Scientist: The target is a DUF6894 domain-containing protein from Methylobacterium: MPRFFIDTDDSAHVIIDEDGAEYRDLASAEDMAMRTLPEMAQSRHPARNWREISATVRDEAGVIRFRASLALTVERVRLDRNAPEKAAA

The starting binder is a nanobody, numbered sequentially along its chain: QVQLVESGGGLVQAGGSLRLSCAASGALSDLVIVTWFRQAPGKEREFVAAVDSDESLITYLPSVKGRFTISRDNAKNTVYLQMSSLKPEDTAVYYCGGHKGILSYFRNNPDYWGQGTQVTVSS

Predicted structure:
Amino acid sequence: MPRFFIDTDDSAHVIIDEDGAEYRDLASAEDMAMRTLPEMAQSRHPARNWREISATVRDEAGVIRFRASLALTVERVRLDRNAPEKAAA
Amino acid sequence: QVQLVESGGGLVQAGGSLRLSCAASGALSDLVIVTWFRQAPGKEREFVAAVDSDESLITYLPSVKGRFTISRDNAKNTVYLQMSSLKPEDTAVYYCGGHKGILSYFRNNPDYWGQGTQVTVSS
Repeated sequence: MPRFFIDTDDSAHVIIDEDGAEYRDLASAEDMAMRTLPEMAQSRHPARNWREISATVRDEAGVIRFRASLALTVERVRLDRNAPEKAAA
Repeated sequence: QVQLVESGGGLVQAGGSLRLSCAASGALSDLVIVTWFRQAPGKEREFVAAVDSDESLITYLPSVKGRFTISRDNAKNTVYLQMSSLKPEDTAVYYCGGHKGILSYFRNNPDYWGQGTQVTVSS
């Protein structure tokens, strides 16, 4: 079974896979990498307006074979509780 | 909720074989990856082998590759570690760990642990 390395970046920490694992094929490693994205997204929500998470598959030669990412954009809507309500037309 | 119970440990002479079992009390299918670890006295817990739900991922500690075989029987809710050509250095308590997600596997931090089974290899 071929060996692949899956690196993850959750915006706060980059974890480089130094040991790798043996997978049936590249598609199996790609699937594993893609499935980490929702797990990273479920972790603690950042207090920032933008976040990108990614998972990268490298082969034994160090060549990047696959990368998947998710981008989170946050808009914080402020309501000024002490300000008069705007008149709507 | 999954409980893991290891069995099959014991005393064996160098060159011998043992088969460890990790039986799950819940649905093994709730675990994405099952991992075997070992801990010798005075040493840190060490990764040994891992297998995912359909055996698309199977990997081993380099020092046991070729001697140990991990396998998974979903119908029996059990993961096995077949150990052969055992050496005194393999003496340890062997633990199985269950991962609900892939990140816990990458971090070597299983969500569920068994109580362990002792393997002793005499020279």

Colleague: All structures and binding outcomes here are computed predictions rather than measurements.

Scientist: In the binder's CDR3 loop, I102 rests against target M32, R35 and T36, with a backbone hydrogen bond to E39. Estimate whether I102F improves, impairs or maintains binding.

Colleague: It likely impairs binding. Phenylalanine keeps those contacts and adds packing against target E39, so shape may matter more than extra contact on this helical surface.

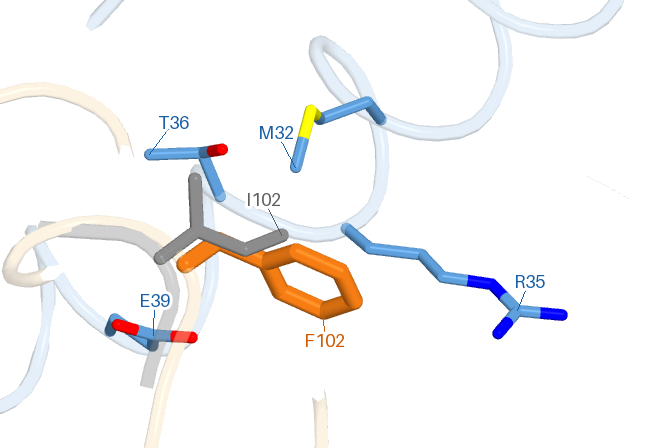
I102F is shown with the old side chain gray, the new one orange, and target M32, R35, T36 and E39 blue. Each close-up shows one of several predicted models, with close polar atoms joined by dashes; the description keeps to bonds found in a majority of the models.

Scientist: CDR3's R107 forms a salt bridge with target D10. Does R107K strengthen binding?

Colleague: No, predicted binding stays about the same, so R107 remains. Lysine makes no stable contact, suggesting the bridge contributes little.

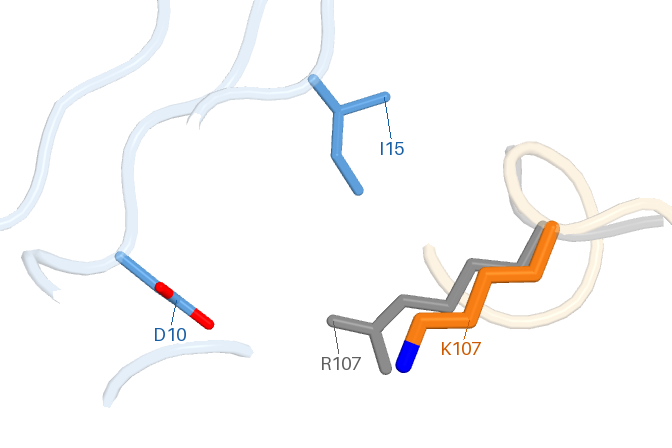
R107K is shown with target D10 and I15.

Scientist: CDR3's Y105 grazes target A21. Where does Y105R stand against the best design so far?

Colleague: Behind it, in the predictions. Arginine only brushes target G20, and binder F106 loses contact with target T8. The aromatic ring may help position the loop.

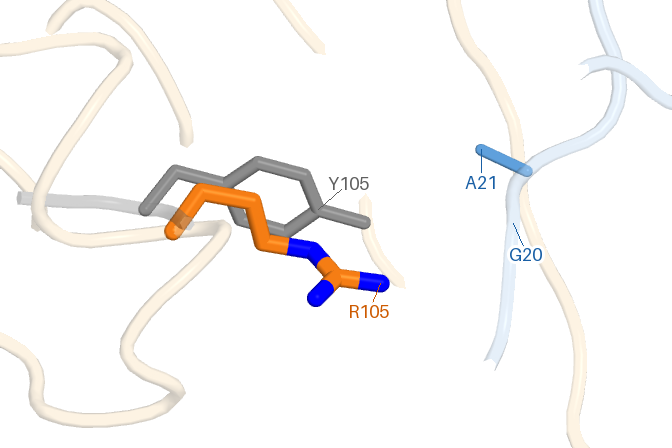
Y105R is shown with target G20 and A21.

Scientist: Back to binder I102, on target M32, R35 and T36. Estimate the effect of I102W.

Colleague: It likely impairs binding greatly. No reliable pose emerges to explain this, though a poor fit for large rings would agree with the phenylalanine trial.

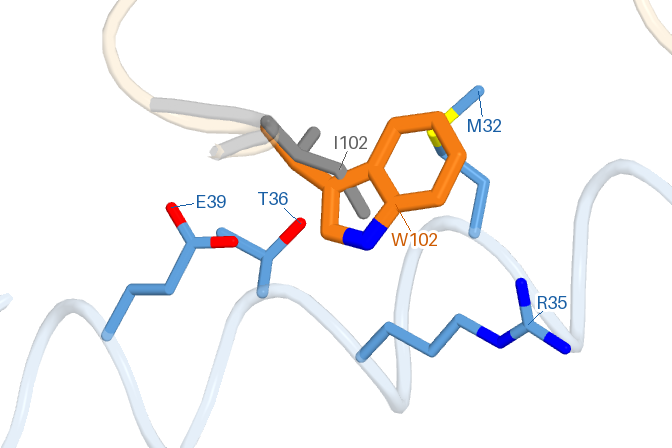
I102W is shown with target M32, R35, T36 and E39.

Scientist: Does Y105F, removing the hydroxyl from the binder ring that grazes target A21, strengthen binding?

Colleague: Yes, predicted binding strengthens, and F105 is carried forward. It has no stable target contact itself. Elsewhere, binder E55 gains a backbone hydrogen bond to target R24, and binder K65 no longer sits near the like-charged target R3, so the benefit may be indirect.

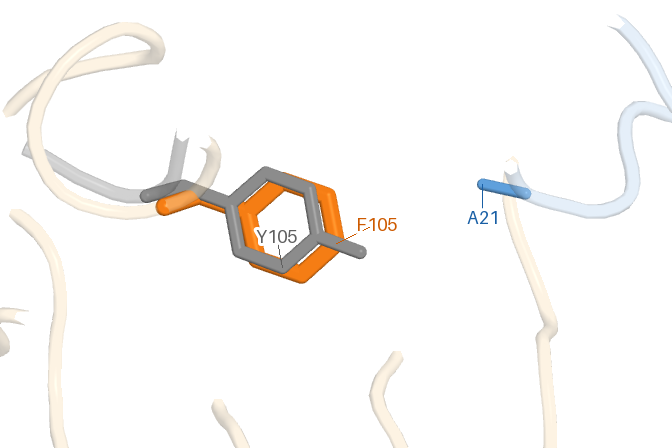
Y105F is shown with target A21.

Scientist: Binder I102 contacts the helix around target M32, binder L103 meets target T36, E39 and M40, and binder F106 meets target I6, T8 and T36. Where does combining I102W, L103H and F106V leave us?

Colleague: Far behind the best design so far, by prediction. Tryptophan lies against target I6, M32 and T36, histidine keeps only M40, and valine skims I15 and D17. Binder I33 gains contact with target M32, but both backbone bonds to target E39 disappear. Losing those bonds and some nonpolar packing probably hurts, though the shares of blame are unclear.

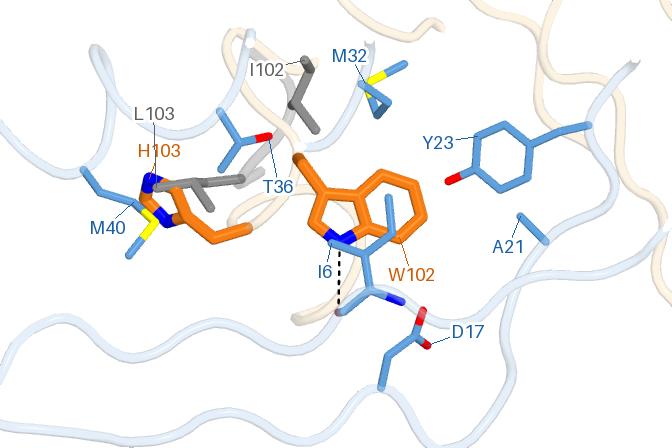
I102W and L103H are shown with target residues including I6, M32, T36 and M40.

Scientist: CDR3's G101 hardly reaches target E39. Estimate what G101L does to binding.

Colleague: It likely improves binding, and L101 is kept. Leucine packs against target E39, while binder L103 gains contact with target T8. Glutamate has a hydrocarbon stretch beneath its charge, which leucine may cover.

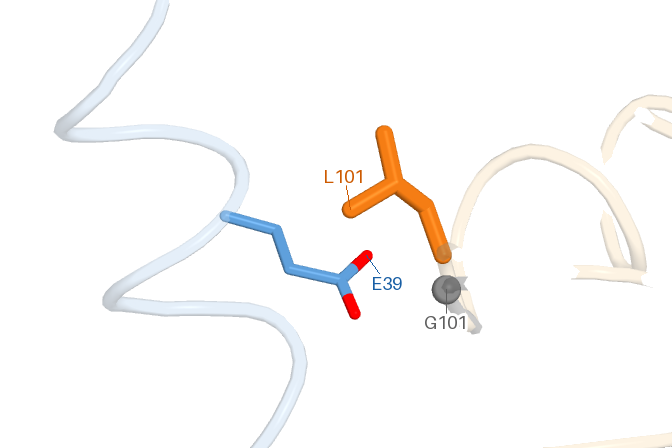
G101L is shown with target E39.

Scientist: With binder L101 now against target E39, does L101N strengthen binding?

Colleague: No, predicted binding weakens. Asparagine still meets target E39, but binder L103 loses target T8. A nonpolar side chain may seat the loop better.

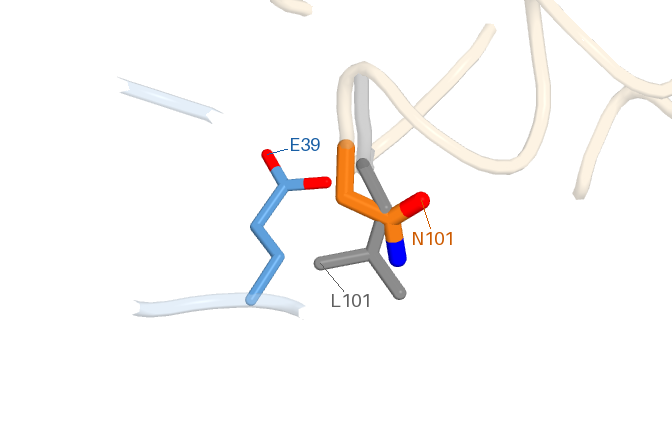
L101N is shown with target E39.

Scientist: Where does L101P, replacing that same leucine on target E39, stand?

Colleague: It is predicted to fall far behind the best design so far. Proline scarcely reaches target E39, and binder L103 again loses target T8. Its ring may also restrict the loop's backbone unfavorably.

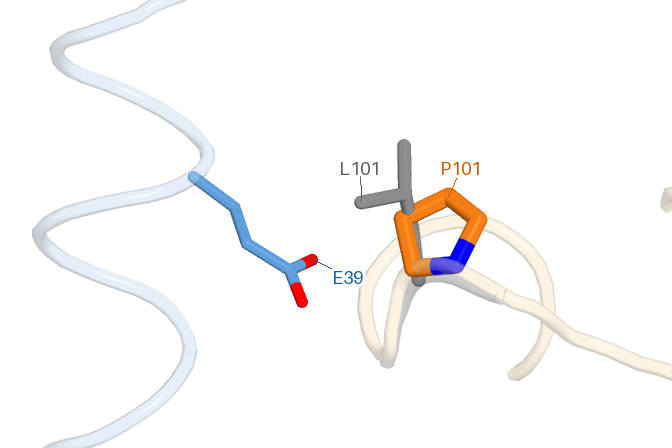
L101P is shown with target E39.

Scientist: CDR2's L57 contacts target A21, Y23 and M32. In CDR3, F106 now meets target I6, M32 and T36, while binder N109 has no stable partner. Estimate the effect of L57M, F106L and N109S together.

Colleague: They likely improve binding, and all are kept. Methionine retains target A21 and Y23, leucine retains I6, and serine has no stable contact. Binder F105 gains target A21, while binder I58 and T59 lose packing against target M1 and E22, respectively. The loops may settle more comfortably, but the contacts don't clearly explain the gain or single out a mutation.

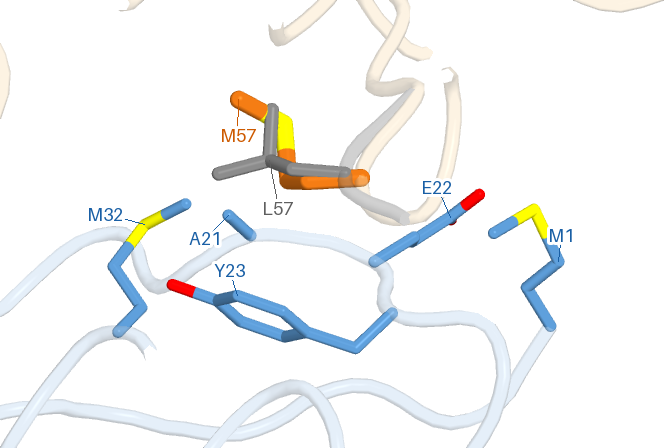
L57M is shown with target M1, A21, E22, Y23 and M32.

Scientist: In CDR2, S56 pairs backbones with target R24, M57 lies against target A21 and Y23, and T59 touches target A21 and hydrogen-bonds to E22's backbone. Does combining S56W, M57R and T59Q strengthen binding?

Colleague: No, predicted binding is much weaker. Tryptophan merely brushes target R24, and glutamine packs against E22. Arginine reaches target S28 and M32 and forms a salt bridge with D31, but approaches the positive R35. Binder E55 also loses its bond to target R24. The lost hydrogen bonds and charge repulsion probably outweigh the new bridge.

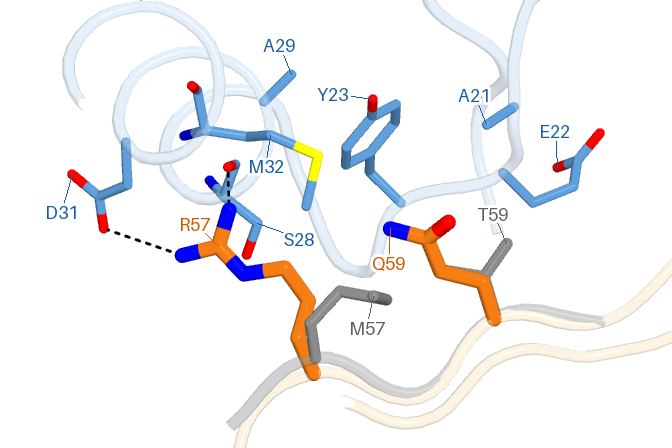
M57R and T59Q are shown with target residues including E22, S28, D31 and M32, with the old binder laid onto the new pose.

Scientist: CDR2's I58 shares a backbone hydrogen bond with target E22. Where does I58P stand?

Colleague: Far behind the best design so far in predicted binding. Proline touches target M1, but the E22 bond vanishes, plausibly because proline has no amide hydrogen to donate. Binder E55 and M57 also lose target R24 and A21, respectively.

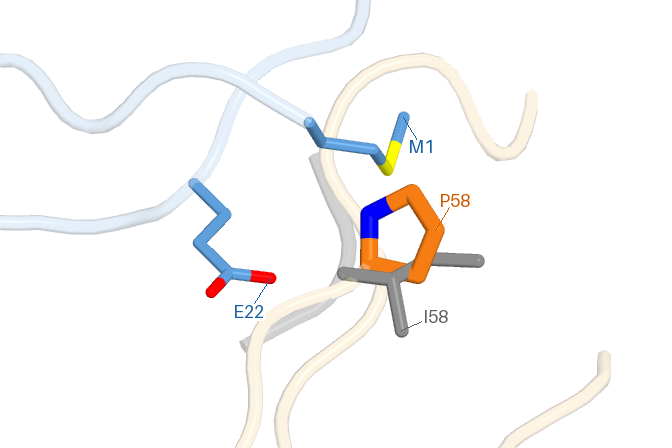
I58P is shown with target M1 and E22.

Scientist: Binder L103 sits against target T36, E39 and M40, with a backbone bond to E39. Estimate the effect of L103P.

Colleague: It likely impairs binding severely. Proline keeps only the packing against target E39, although binder M57 gains target M32. The position probably needs leucine's reach and its backbone amide hydrogen.

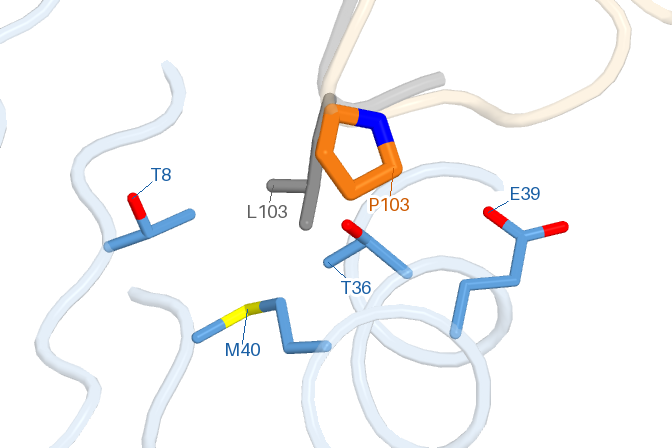
L103P is shown with target T8, T36, E39 and M40.

Scientist: Binder L101 touches target E39, binder I102 contacts the same helix, and binder L106 meets target I6. Do L101T, I102L and L106E together strengthen binding?

Colleague: No, binding is expected to weaken greatly. Threonine keeps target E39 and the new leucine meets I6, M32 and T36, but both backbone bonds to E39 are lost. Glutamate lands beside the negative target D17. Repulsion and lost anchoring may both contribute, with no mutation isolated.

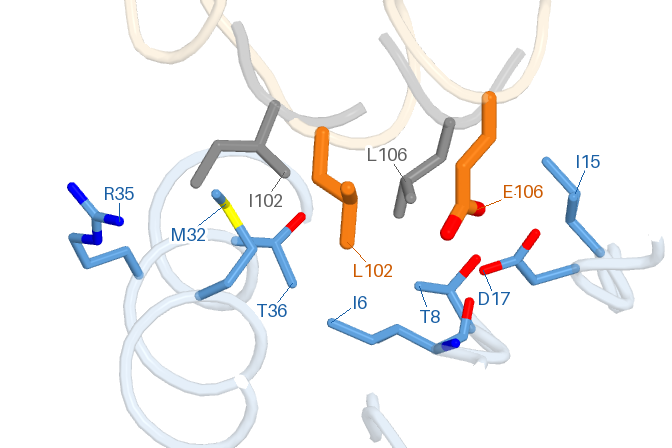
I102L and L106E are shown with target residues including I6, D17, M32 and T36.

Scientist: Binder M57 contacts target A21 and Y23, while binder I58 and I102 make backbone bonds to target E22 and E39. Where does the M57N, I58N and I102H variant stand?

Colleague: The predictions put it far behind the best design so far. The pose shifts: binder N57 hydrogen-bonds to target S28, binder N58 has no stable contact, and the bonds to target R24 disappear. Histidine packs against target M32, R35 and E39 and adds a hydrogen bond to E39, which apparently cannot offset the loss of CDR2's backbone pairing.

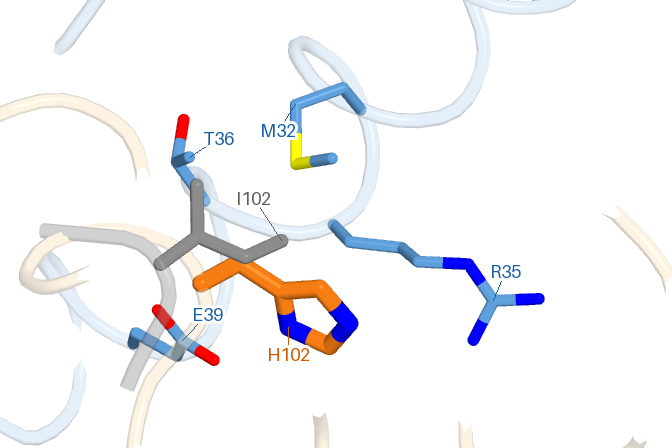
I102H is shown with target M32, R35, T36 and E39.

Scientist: Binder F105 now rests against target A21. Estimate whether F105M improves, impairs or maintains binding.

Colleague: It likely impairs binding. Methionine has no stable contact, and binder I33 loses target M32, though binder R107 gains target I15. A rigid, nonpolar ring may support the loop better than a flexible chain.

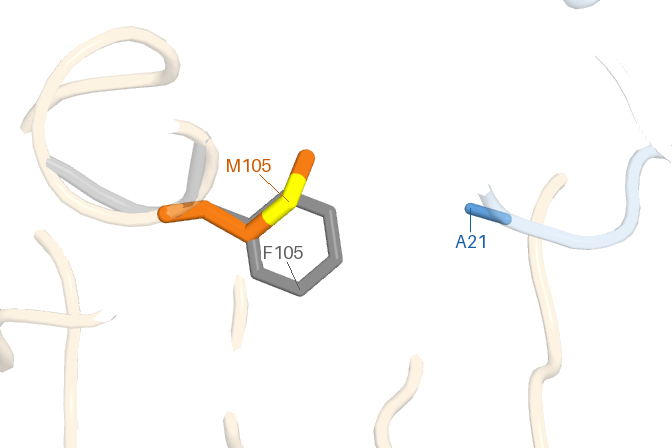
F105M is shown with target A21.

Scientist: Which design is best overall?

Colleague: The one carrying L57M, G101L, Y105F, F106L and N109S, with a confidently modelled interface and far better predicted binding than the start: QVQLVESGGGLVQAGGSLRLSCAASGALSDLVIVTWFRQAPGKEREFVAAVDSDESMITYLPSVKGRFTISRDNAKNTVYLQMSSLKPEDTAVYYCGGHKLILSFLRNSPDYWGQGTQVTVSS

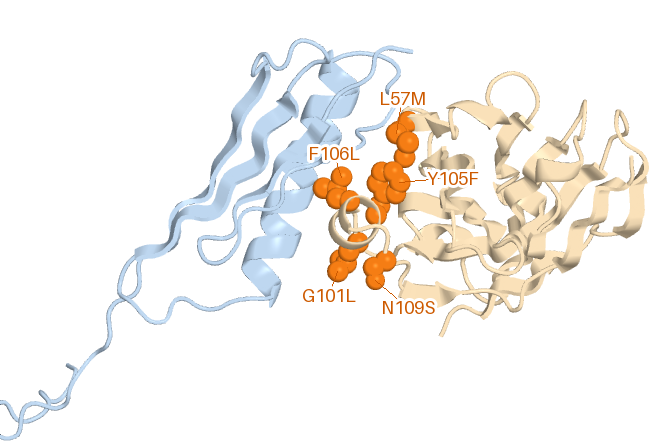
The final complex is shown with the target pale blue, the binder pale orange, and side chains that differ from the start as orange spheres.

Scientist: What does this target want from a binder?

Colleague: The predictions favor two anchors. One is CDR2's backbone, with binder E55 and S56 bonded to target R24 and binder I58 to target E22. Alongside, binder M57 and T59 cover target A21, and framework K65 forms a salt bridge with target E22.

The other is a nonpolar CDR3. Binder L101, I102 and L103 cover the target helix from M32 to M40, with the latter two making backbone bonds to target E39. Phenylalanine is favored at binder position 105, near target A21. Leucine at 106 meets target I6, though it, like M57 and S109, is supported only in combination.

The predictions argue against proline at binder positions 58, 101 and 103, large rings at 102, and asparagine at 101. More tentatively, they disfavor negative charge near target D17 and trading backbone hydrogen bonds for new side-chain contacts.